# Designing a nanobody against a YlxR domain

The target is a YlxR domain-containing protein, and the sequence used here may be just one domain of it. The site spans strands, loops and a helix edge, with exposed hydrophobic side chains flanked by arginines.

Target sequence: MIDCNPTIVRFCVACRQLINRCRLLRVTRDYEYGIVIEKGVGRSAYICSHHVCIIEAYHKKRLQRALHCQVADTTYAALEQRLQCNGCRR

Starting nanobody: QVQLQESGGGLVQPGGSLRLSCAASGLTSDDYAIGWFRQAPGKEREFVAMILLLNGQTDYADSVKGRFTISRDNGKNTVYLQMDSLKPEDTAVYYCAAATLDAGEFDKEEEYDSWGQGTQVTVSS

Here is the predicted structure of the unmutated complex.
């Protein structure tokens, strides 16, 4: 993800704006592997990679609406986990 | 229900300009994306441009960036596609379409629920 295309934009389902793809996490409903993050093939939804948007998506069930399926709390926890691994910048 | 009507197509010389209009009715809010797609003879329909009615943000296919501009009329449900520096490769039937703001890939025709009937644009000397 370091070498993402800076001109690609996608809609963040939480803040409801077009955001540079580099600043988003992709969540995909993969028909073989279920709900996966930053991988898989299928219907996808995007959330800004920061706590405010993940919390908003959790409370408003934005991923469930976007992916047309149930989304476990563990998926939202995994999104939060990725912020800790990827967003350690000073 | 959302209904869409395109207008403004026609014949134009290379390097010329046209403005397409998409009149939308049945929109109950600004929670929509409006997109333009085009289909040339013998080709698949492809994304051209989109605008979020909610906030006015736009996106464009690489092939039209810098030449086409999508906009909306304030207070009206009309979306425009200003097409400048037209090339023969832009010849196609142009469609406008509407999508609710559930998912995030509005450059894909599958996200659009409502479609106009199309307007022909021909770029030829």
């Amino acid at each position: 993800m370091i070498d993402c295309n800076p001109t690609i934009v996608r809609f963040c389902v939480a803040c409801r704006q077009l955001i540079n793809r580099c600043r988003l996490l992709r969540v995909t409903r993969d028909y073989e592997y279920g709900i996966v993050i930053e991988k898989g093939v299928g219907r996808s939804a995007y959330i800004c990679s920061h706590h405010v948007c993940i919390i908003e998506a959790y409370h408003k069930k934005r991923l469930q609406r976007a992916l047309h399926c149930q989304v476990a709390d563990t998926t939202y926890a995994a999104l939060e986990q990725r912020l800790q691994c990827n967003g350690c910048r000073r | 229900q959302v209904q869409l009507q395109e207008s403004g197509g026609g014949l134009v010389q290379p390097g010329g300009s046209l403005r397409l209009s998409c009149a939308a009715s049945g929109l109950t809010s600004d929670d929509y994306a409006i997109g333009w797609f085009r289909q040339a003879p013998g080709k698949e329909r492809e994304f051209v441009a989109m605008i979020l009615l909610l906030n006015g943000q736009t996106d464009y296919a690489d092939s039209v960036k810098g030449r086409f501009t999508i906009s909306r009329d304030n207070g009206k449900n009309t979306v425009y596609l200003q097409m400048d520096s037209l090339k023969p490769e832009d010849t196609a039937v142009y469609y406008c379409a509407a999508a609710t703001l559930d998912a995030g890939e509005f450059d894909k025709e599958e996200e659009y629920d409502s479609w106009g009937q199309g307007t022909q644009v021909t770029v030829s000397s």

All structures and outcomes here come from computer modelling, and none is measured. Numbering runs sequentially along each chain, with no antibody scheme.

At the start, the nanobody's CDR2 lies against target Val9, Phe11, Gln17 and Leu18. CDR3 also covers Phe11 and reaches target Arg10, Arg16, Arg43, Tyr46 and Arg65, while CDR1 pairs Asp31 with Arg16. Each round mutates the best design so far and is compared with it.

## The polar rim and target Phe11

In round 1, the Asp31Leu/Glu105Tyr change is predicted to be about neutral for binding, and it is not kept. Leu31 rests against target Arg16 where the aspartate formed a salt bridge. Tyr105 gives up the glutamate's hydrogen bond to target Tyr46 but lies against Arg10, Ser44 and Tyr46. Added packing may roughly offset the lost polar contacts.

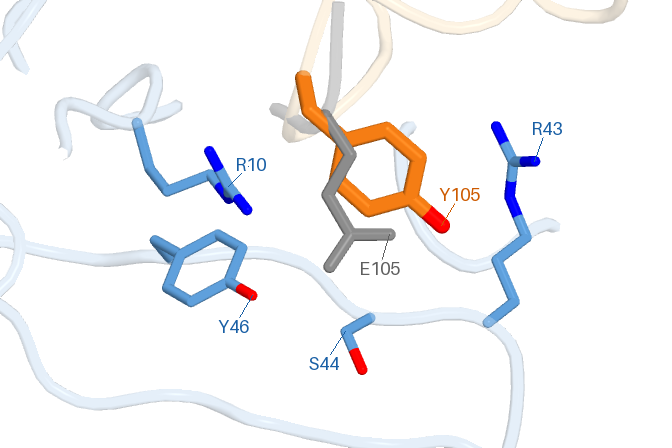
Glu105Tyr beside target Arg10, Arg43, Ser44 and Tyr46, with the old side chain gray, the new one orange and target residues blue. Each close-up shows one of several predicted models, with close polar atoms joined by dashes; a bond that most other predictions lack is treated as absent in the text.

Round 2 is Asp59Gln/Phe106Asn. Binding-wise, the model rates this variant as impaired. Gln59 still meets target Val9, but Asn106 only grazes target Phe11, which the phenylalanine packed against. A small polar amide is a poor cover for an aromatic ring, so position 106 is the likelier cause.

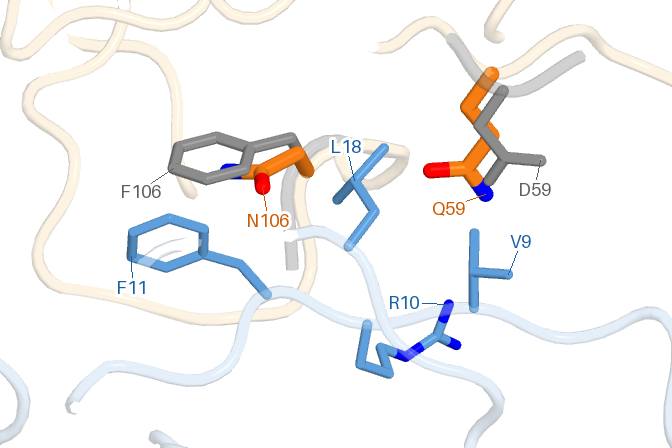
Asp59Gln/Phe106Asn with target Val9, Arg10, Phe11 and Leu18.

Round 3 brings Thr100Ser/Phe106Met. Predicted affinity for the target improves, and both mutations carry forward. Methionine keeps a hydrophobic contact with target Phe11, while position 100 has no stable contact before or after. Elsewhere in CDR3, Asp102 gains a salt bridge to target Arg16, though the hydrogen bonds from Gly104 to target Phe11 and from Glu105 to target Tyr46 disappear. The loop may be settling differently, and neither mutation can be credited alone.

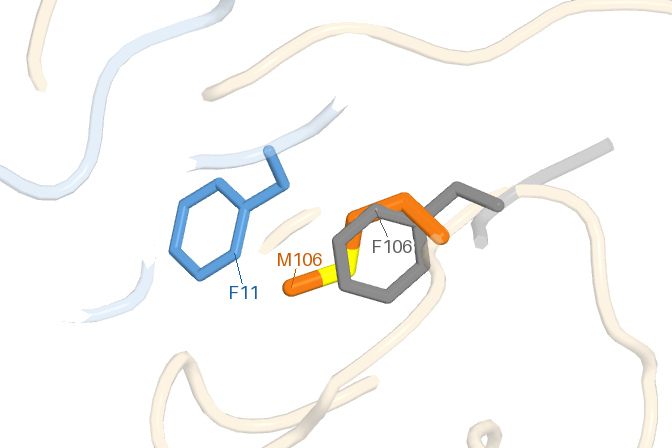
Phe106Met beside target Phe11.

## Where CDR2 and CDR3 meet target Arg16

In round 4, Leu52Asp is predicted to hurt binding severely. Leu52 in CDR2 nestles against target Phe11, Gln17 and Leu18, whereas the aspartate variant cannot be placed reliably on the target. Burying a carboxylate in this largely hydrophobic patch probably costs too much desolvation.

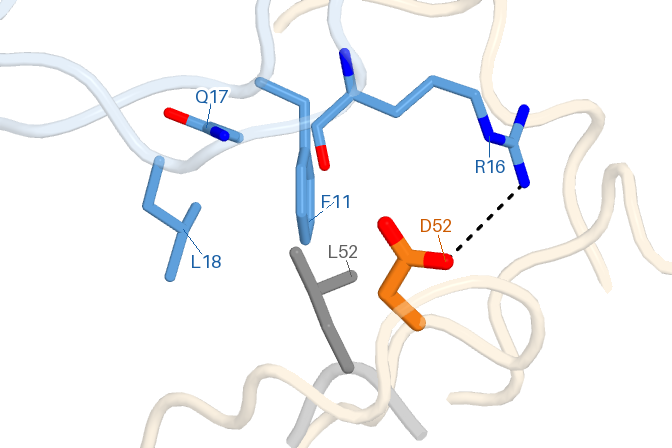
Leu52Asp with target Phe11, Arg16, Gln17 and Leu18.

Round 5 tries Leu101Gln/Asp102Glu, and modelled binding is impaired. Gln101 retains the backbone hydrogen bond to target Arg16 but loses leucine's packing on Phe11 and Arg16. Glu102 touches target Arg65 without the aspartate's salt bridges to Arg16 and Arg65. The charge is the same, so the longer side chain may be misplacing it, though either mutation could explain the drop.

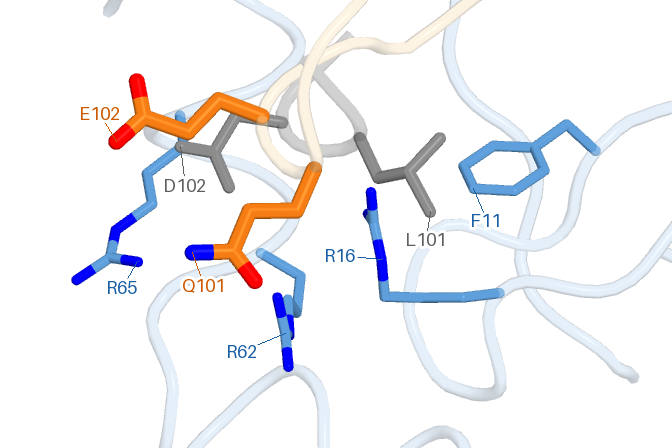
Leu101Gln/Asp102Glu with target Phe11, Arg16, Arg62 and Arg65.

Round 6 is Leu54Tyr. Computed affinity goes up, making this the best design so far. The leucine had no consistent contact, while Tyr54 packs against target Arg16 and hydrogen-bonds to its backbone. Tyrosine suits such a spot, offering a flat ring for the arginine and a hydroxyl for polar partners. Asp31 loses its salt bridge to Arg16, apparently an affordable trade.

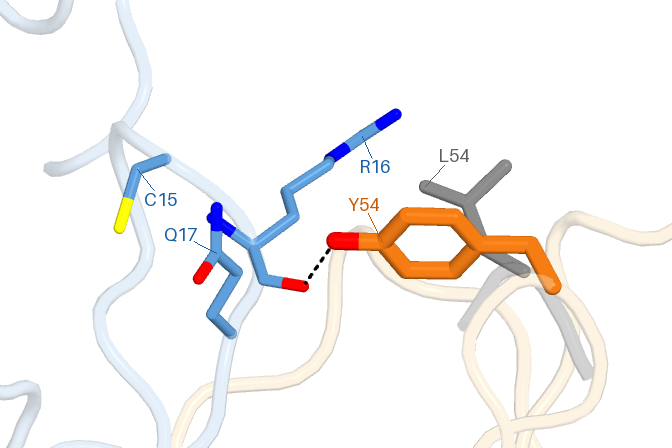
Leu54Tyr with target Cys15, Arg16 and Gln17.

In round 7, the Asn55Asp/Asp102Asn change is expected to hurt binding badly. Position 55 stays at the fringe of the interface. Asn102 loses the salt bridges to target Arg16 and Arg65 and merely brushes Val13 and Ala66, and neighbouring Leu101 lets go of Arg16. Asparagine is close to aspartate in shape, which suggests that the charge matters, although Asp55 may contribute.

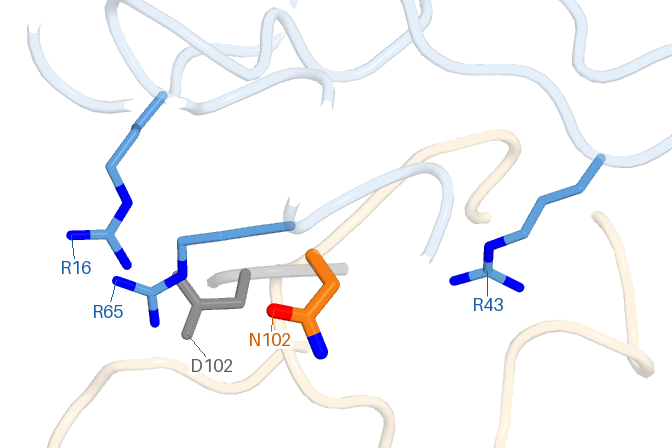
Asp102Asn with target Arg16, Arg43 and Arg65.

Round 8 tests Leu101Val/Gly104Val, and predicted binding is heavily impaired. The shorter Val101 hardly reaches target Phe11 or Arg16. Val104 does pack against target Ser44, Ala45 and Ala66, which glycine only skimmed, but Asp102 loses its salt bridge to Arg16. Branched residues may be forcing the loop out of its preferred shape.

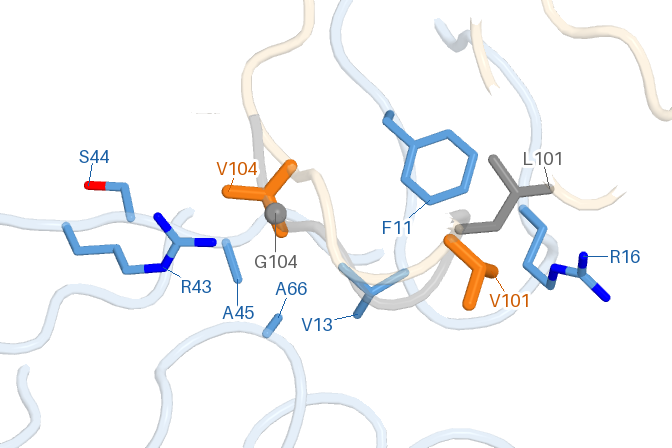
Leu101Val/Gly104Val with target Phe11, Val13, Arg16, Arg43, Ser44, Ala45 and Ala66.

Round 9 pairs Asn55His/Leu101Gln. Affinity in the model falls sharply. His55 gains a hydrogen bond to the backbone of target Arg16 and packs on Gln17, but Tyr54 loses its own bond to that backbone, so the neighbours may be competing. Gln101 keeps contact with target Phe11 while losing Arg16, and Asp102's salt bridge to Arg16 goes too.

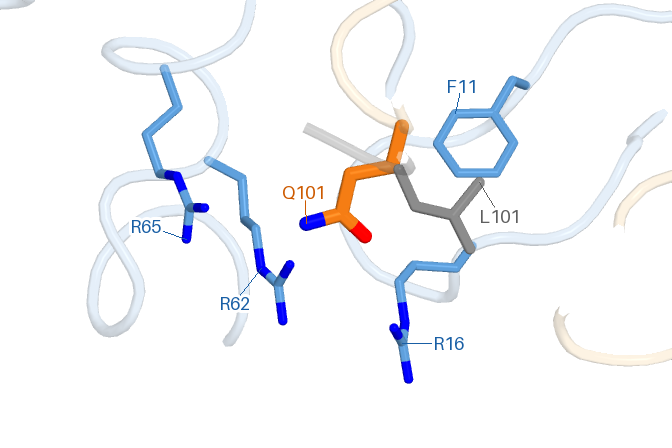
Leu101Gln with target Phe11, Arg16, Arg62 and Arg65.

In round 10, Asn55Ala is predicted to hurt binding. Asn55 only lightly touches target Arg16 and Gln17, and alanine makes no lasting contact. With this single mutation, Tyr54 also stops packing against Arg16, suggesting that the asparagine helps hold its neighbour in place.

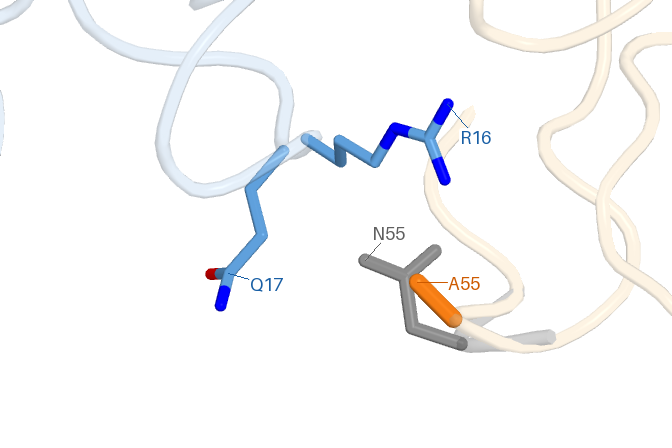
Asn55Ala beside target Arg16 and Gln17.

## The CDR3 tip and its surroundings

Round 11 is Thr58Asp/Glu105Ser, and binding-wise the prediction is much worse. Position 58 stays marginal to target Leu18, while Ser105 loses the glutamate's packing against target Ser44. Asp102 also loses its salt bridges to target Arg16 and Arg65. Glu105 may help position the loop, but the added charge at 58 is not ruled out.

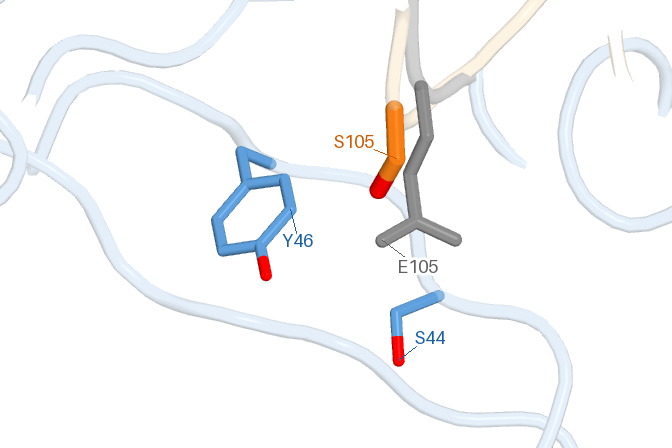
Glu105Ser beside target Ser44 and Tyr46.

Round 12 introduces Ala103Tyr. Expected affinity drops steeply. Like the alanine, Tyr103 only skims the target near Phe11 and Val13. Meanwhile Leu101 stops packing on target Arg16, and Asp102 loses its salt bridges to Arg16 and Arg65. The bulky ring seems to displace its neighbours while adding little itself.

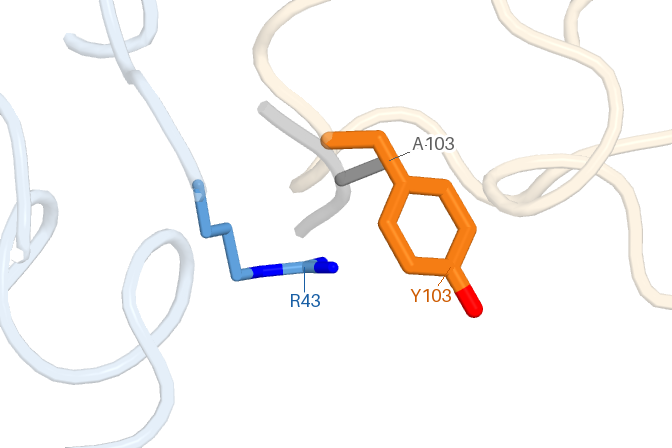
Ala103Tyr near target Arg43.

## The hydrophobic strands and target Arg65

In round 13, the Leu52Gly/Asp102Arg change is predicted to hurt binding greatly. The model finds no trustworthy binding mode, so there are no new contacts to read. Glycine removes the side chain that covered target Phe11, Gln17 and Leu18, and arginine puts positive charge where aspartate paired with target Arg16 and Arg65. Either could be enough.

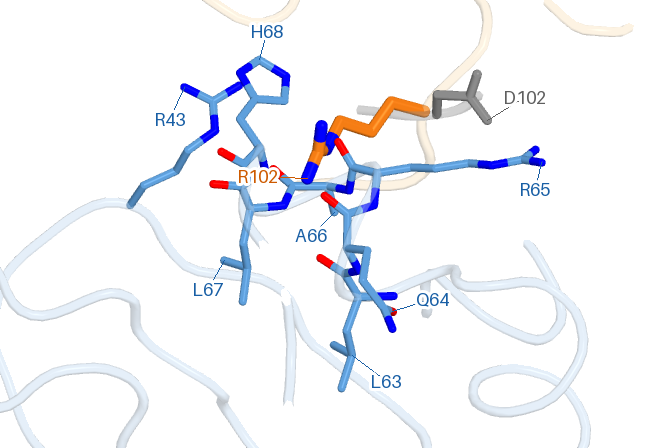
Asp102Arg overlaid on the earlier design's pose, with target Arg43 and the stretch from Leu63 to His68.

Round 14 is Gln57Met. Modelled binding is severely impaired, again without a reliable pose. Gln57 packs against target Gln17 and Leu18 and hydrogen-bonds to the Leu18 backbone. Methionine is similar in size but lacks the amide, so that bond is probably an important anchor.

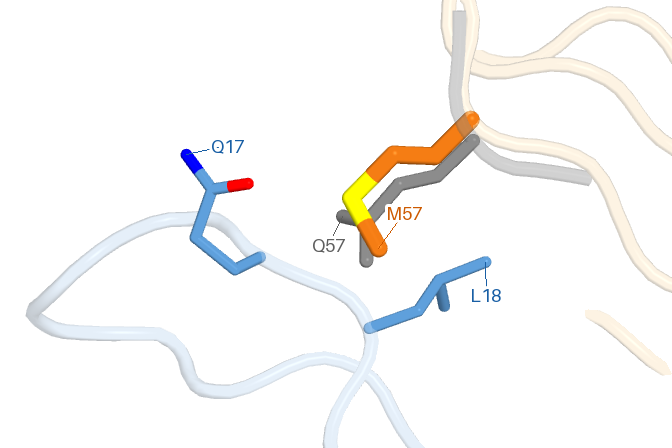
Gln57Met beside target Gln17 and Leu18.

Round 15 tries Leu101Pro/Asp102Arg. Predicted affinity is far lower. Pro101 keeps the packing on target Phe11 and the backbone hydrogen bond to Arg16, but no longer packs against that arginine. Arg102 gives up the salt bridges and sits near target Arg43, where repulsion is likely. CDR2 loosens too, with Leu52 coming off target Phe11 and Gln17.

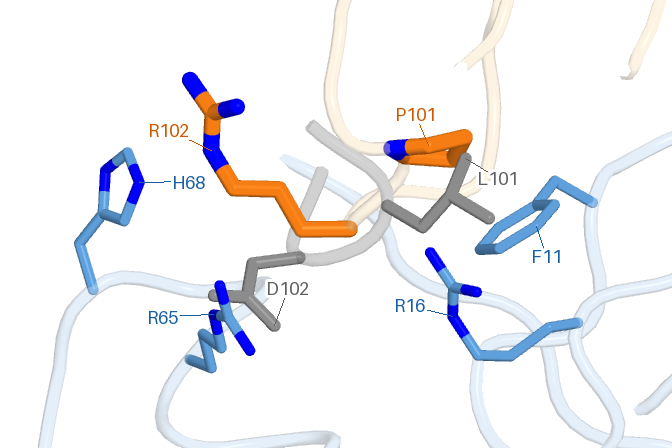
Leu101Pro/Asp102Arg with target Phe11, Arg16, Arg65 and His68.

In round 16, the Thr58Ala/Met106Phe change is predicted to help binding, and both mutations are kept. Ala58 grazes target Leu18 as threonine did, and the restored Phe106 packs against target Phe11 as methionine did. An aromatic pairing may fit better in this background, but the contacts do not explain the gain or show which mutation supplies it.

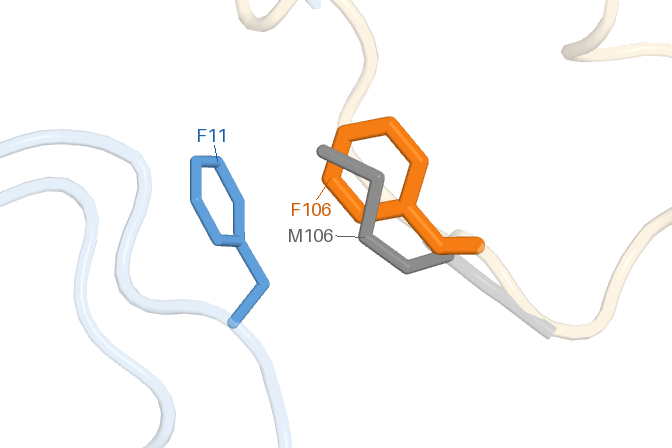
Met106Phe beside target Phe11.

Round 17 is Leu101Trp/Ala103Pro, and computed binding is strongly impaired. Trp101 lies against target Arg16 but loses leucine's packing on Phe11 and its backbone hydrogen bond to Arg16. Pro103 makes only glancing contact, as alanine did. An oversized ring, a stiffened backbone or both may spoil the loop's fit.

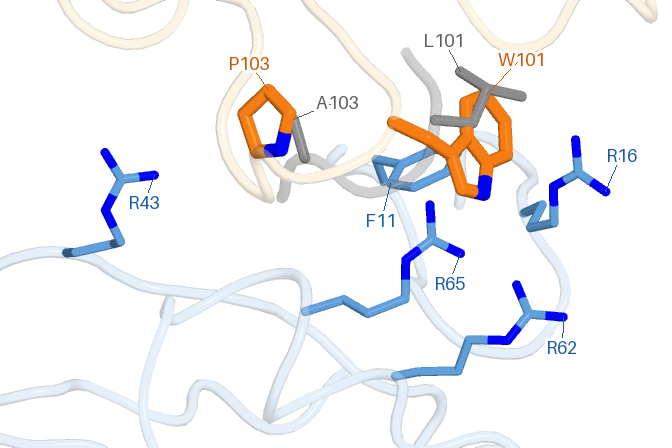
Leu101Trp/Ala103Pro with target Phe11, Arg16, Arg43, Arg62 and Arg65.

## The whole interface

The best design overall comes from round 16. It has a confidently modelled interface and is predicted to bind far better than the starting nanobody. With position 106 back to phenylalanine, its net mutations are Leu54Tyr/Thr58Ala/Thr100Ser.

Final nanobody: QVQLQESGGGLVQPGGSLRLSCAASGLTSDDYAIGWFRQAPGKEREFVAMILLYNGQADYADSVKGRFTISRDNGKNTVYLQMDSLKPEDTAVYYCAAASLDAGEFDKEEEYDSWGQGTQVTVSS

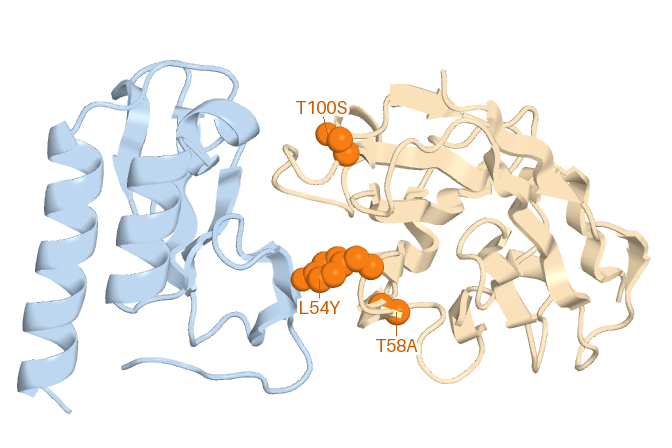
The final complex, with the target pale blue, the nanobody pale orange and the side chains that differ from the start as orange spheres.

The predictions favor hydrophobic cover for target Phe11 and Leu18. Leu52 touches both, while Leu101 and a large nonpolar residue at 106, phenylalanine or methionine, pack against Phe11. Every variant replacing Leu101 fares worse, although each also carries a second mutation.

Around that core, they favor well-placed polar groups. In CDR2, that means Gln57 bonding to the backbone of target Leu18, and Tyr54 against target Arg16 with Asn55 beside it. In CDR3, it means a short acidic side chain at 102 to pair with target Arg16 and Arg65. The final model also has Glu105 on target Ser44, Glu111 paired with target Arg43 and Asp59 against target Val9.

The predictions argue against a charge at 52, losing the amide at 57 and bulk at 103. Less certainly, since these come from paired mutations, they disfavor a neutral, longer or positive residue at 102 and a small polar one at 106. A regained contact is not enough on its own: Asp31's salt bridge to target Arg16 returns in several of the poorest variants, often as Asp102's is lost. The designs the model prefers keep the hydrophobic core covered and Asp102 engaged with the target's arginines.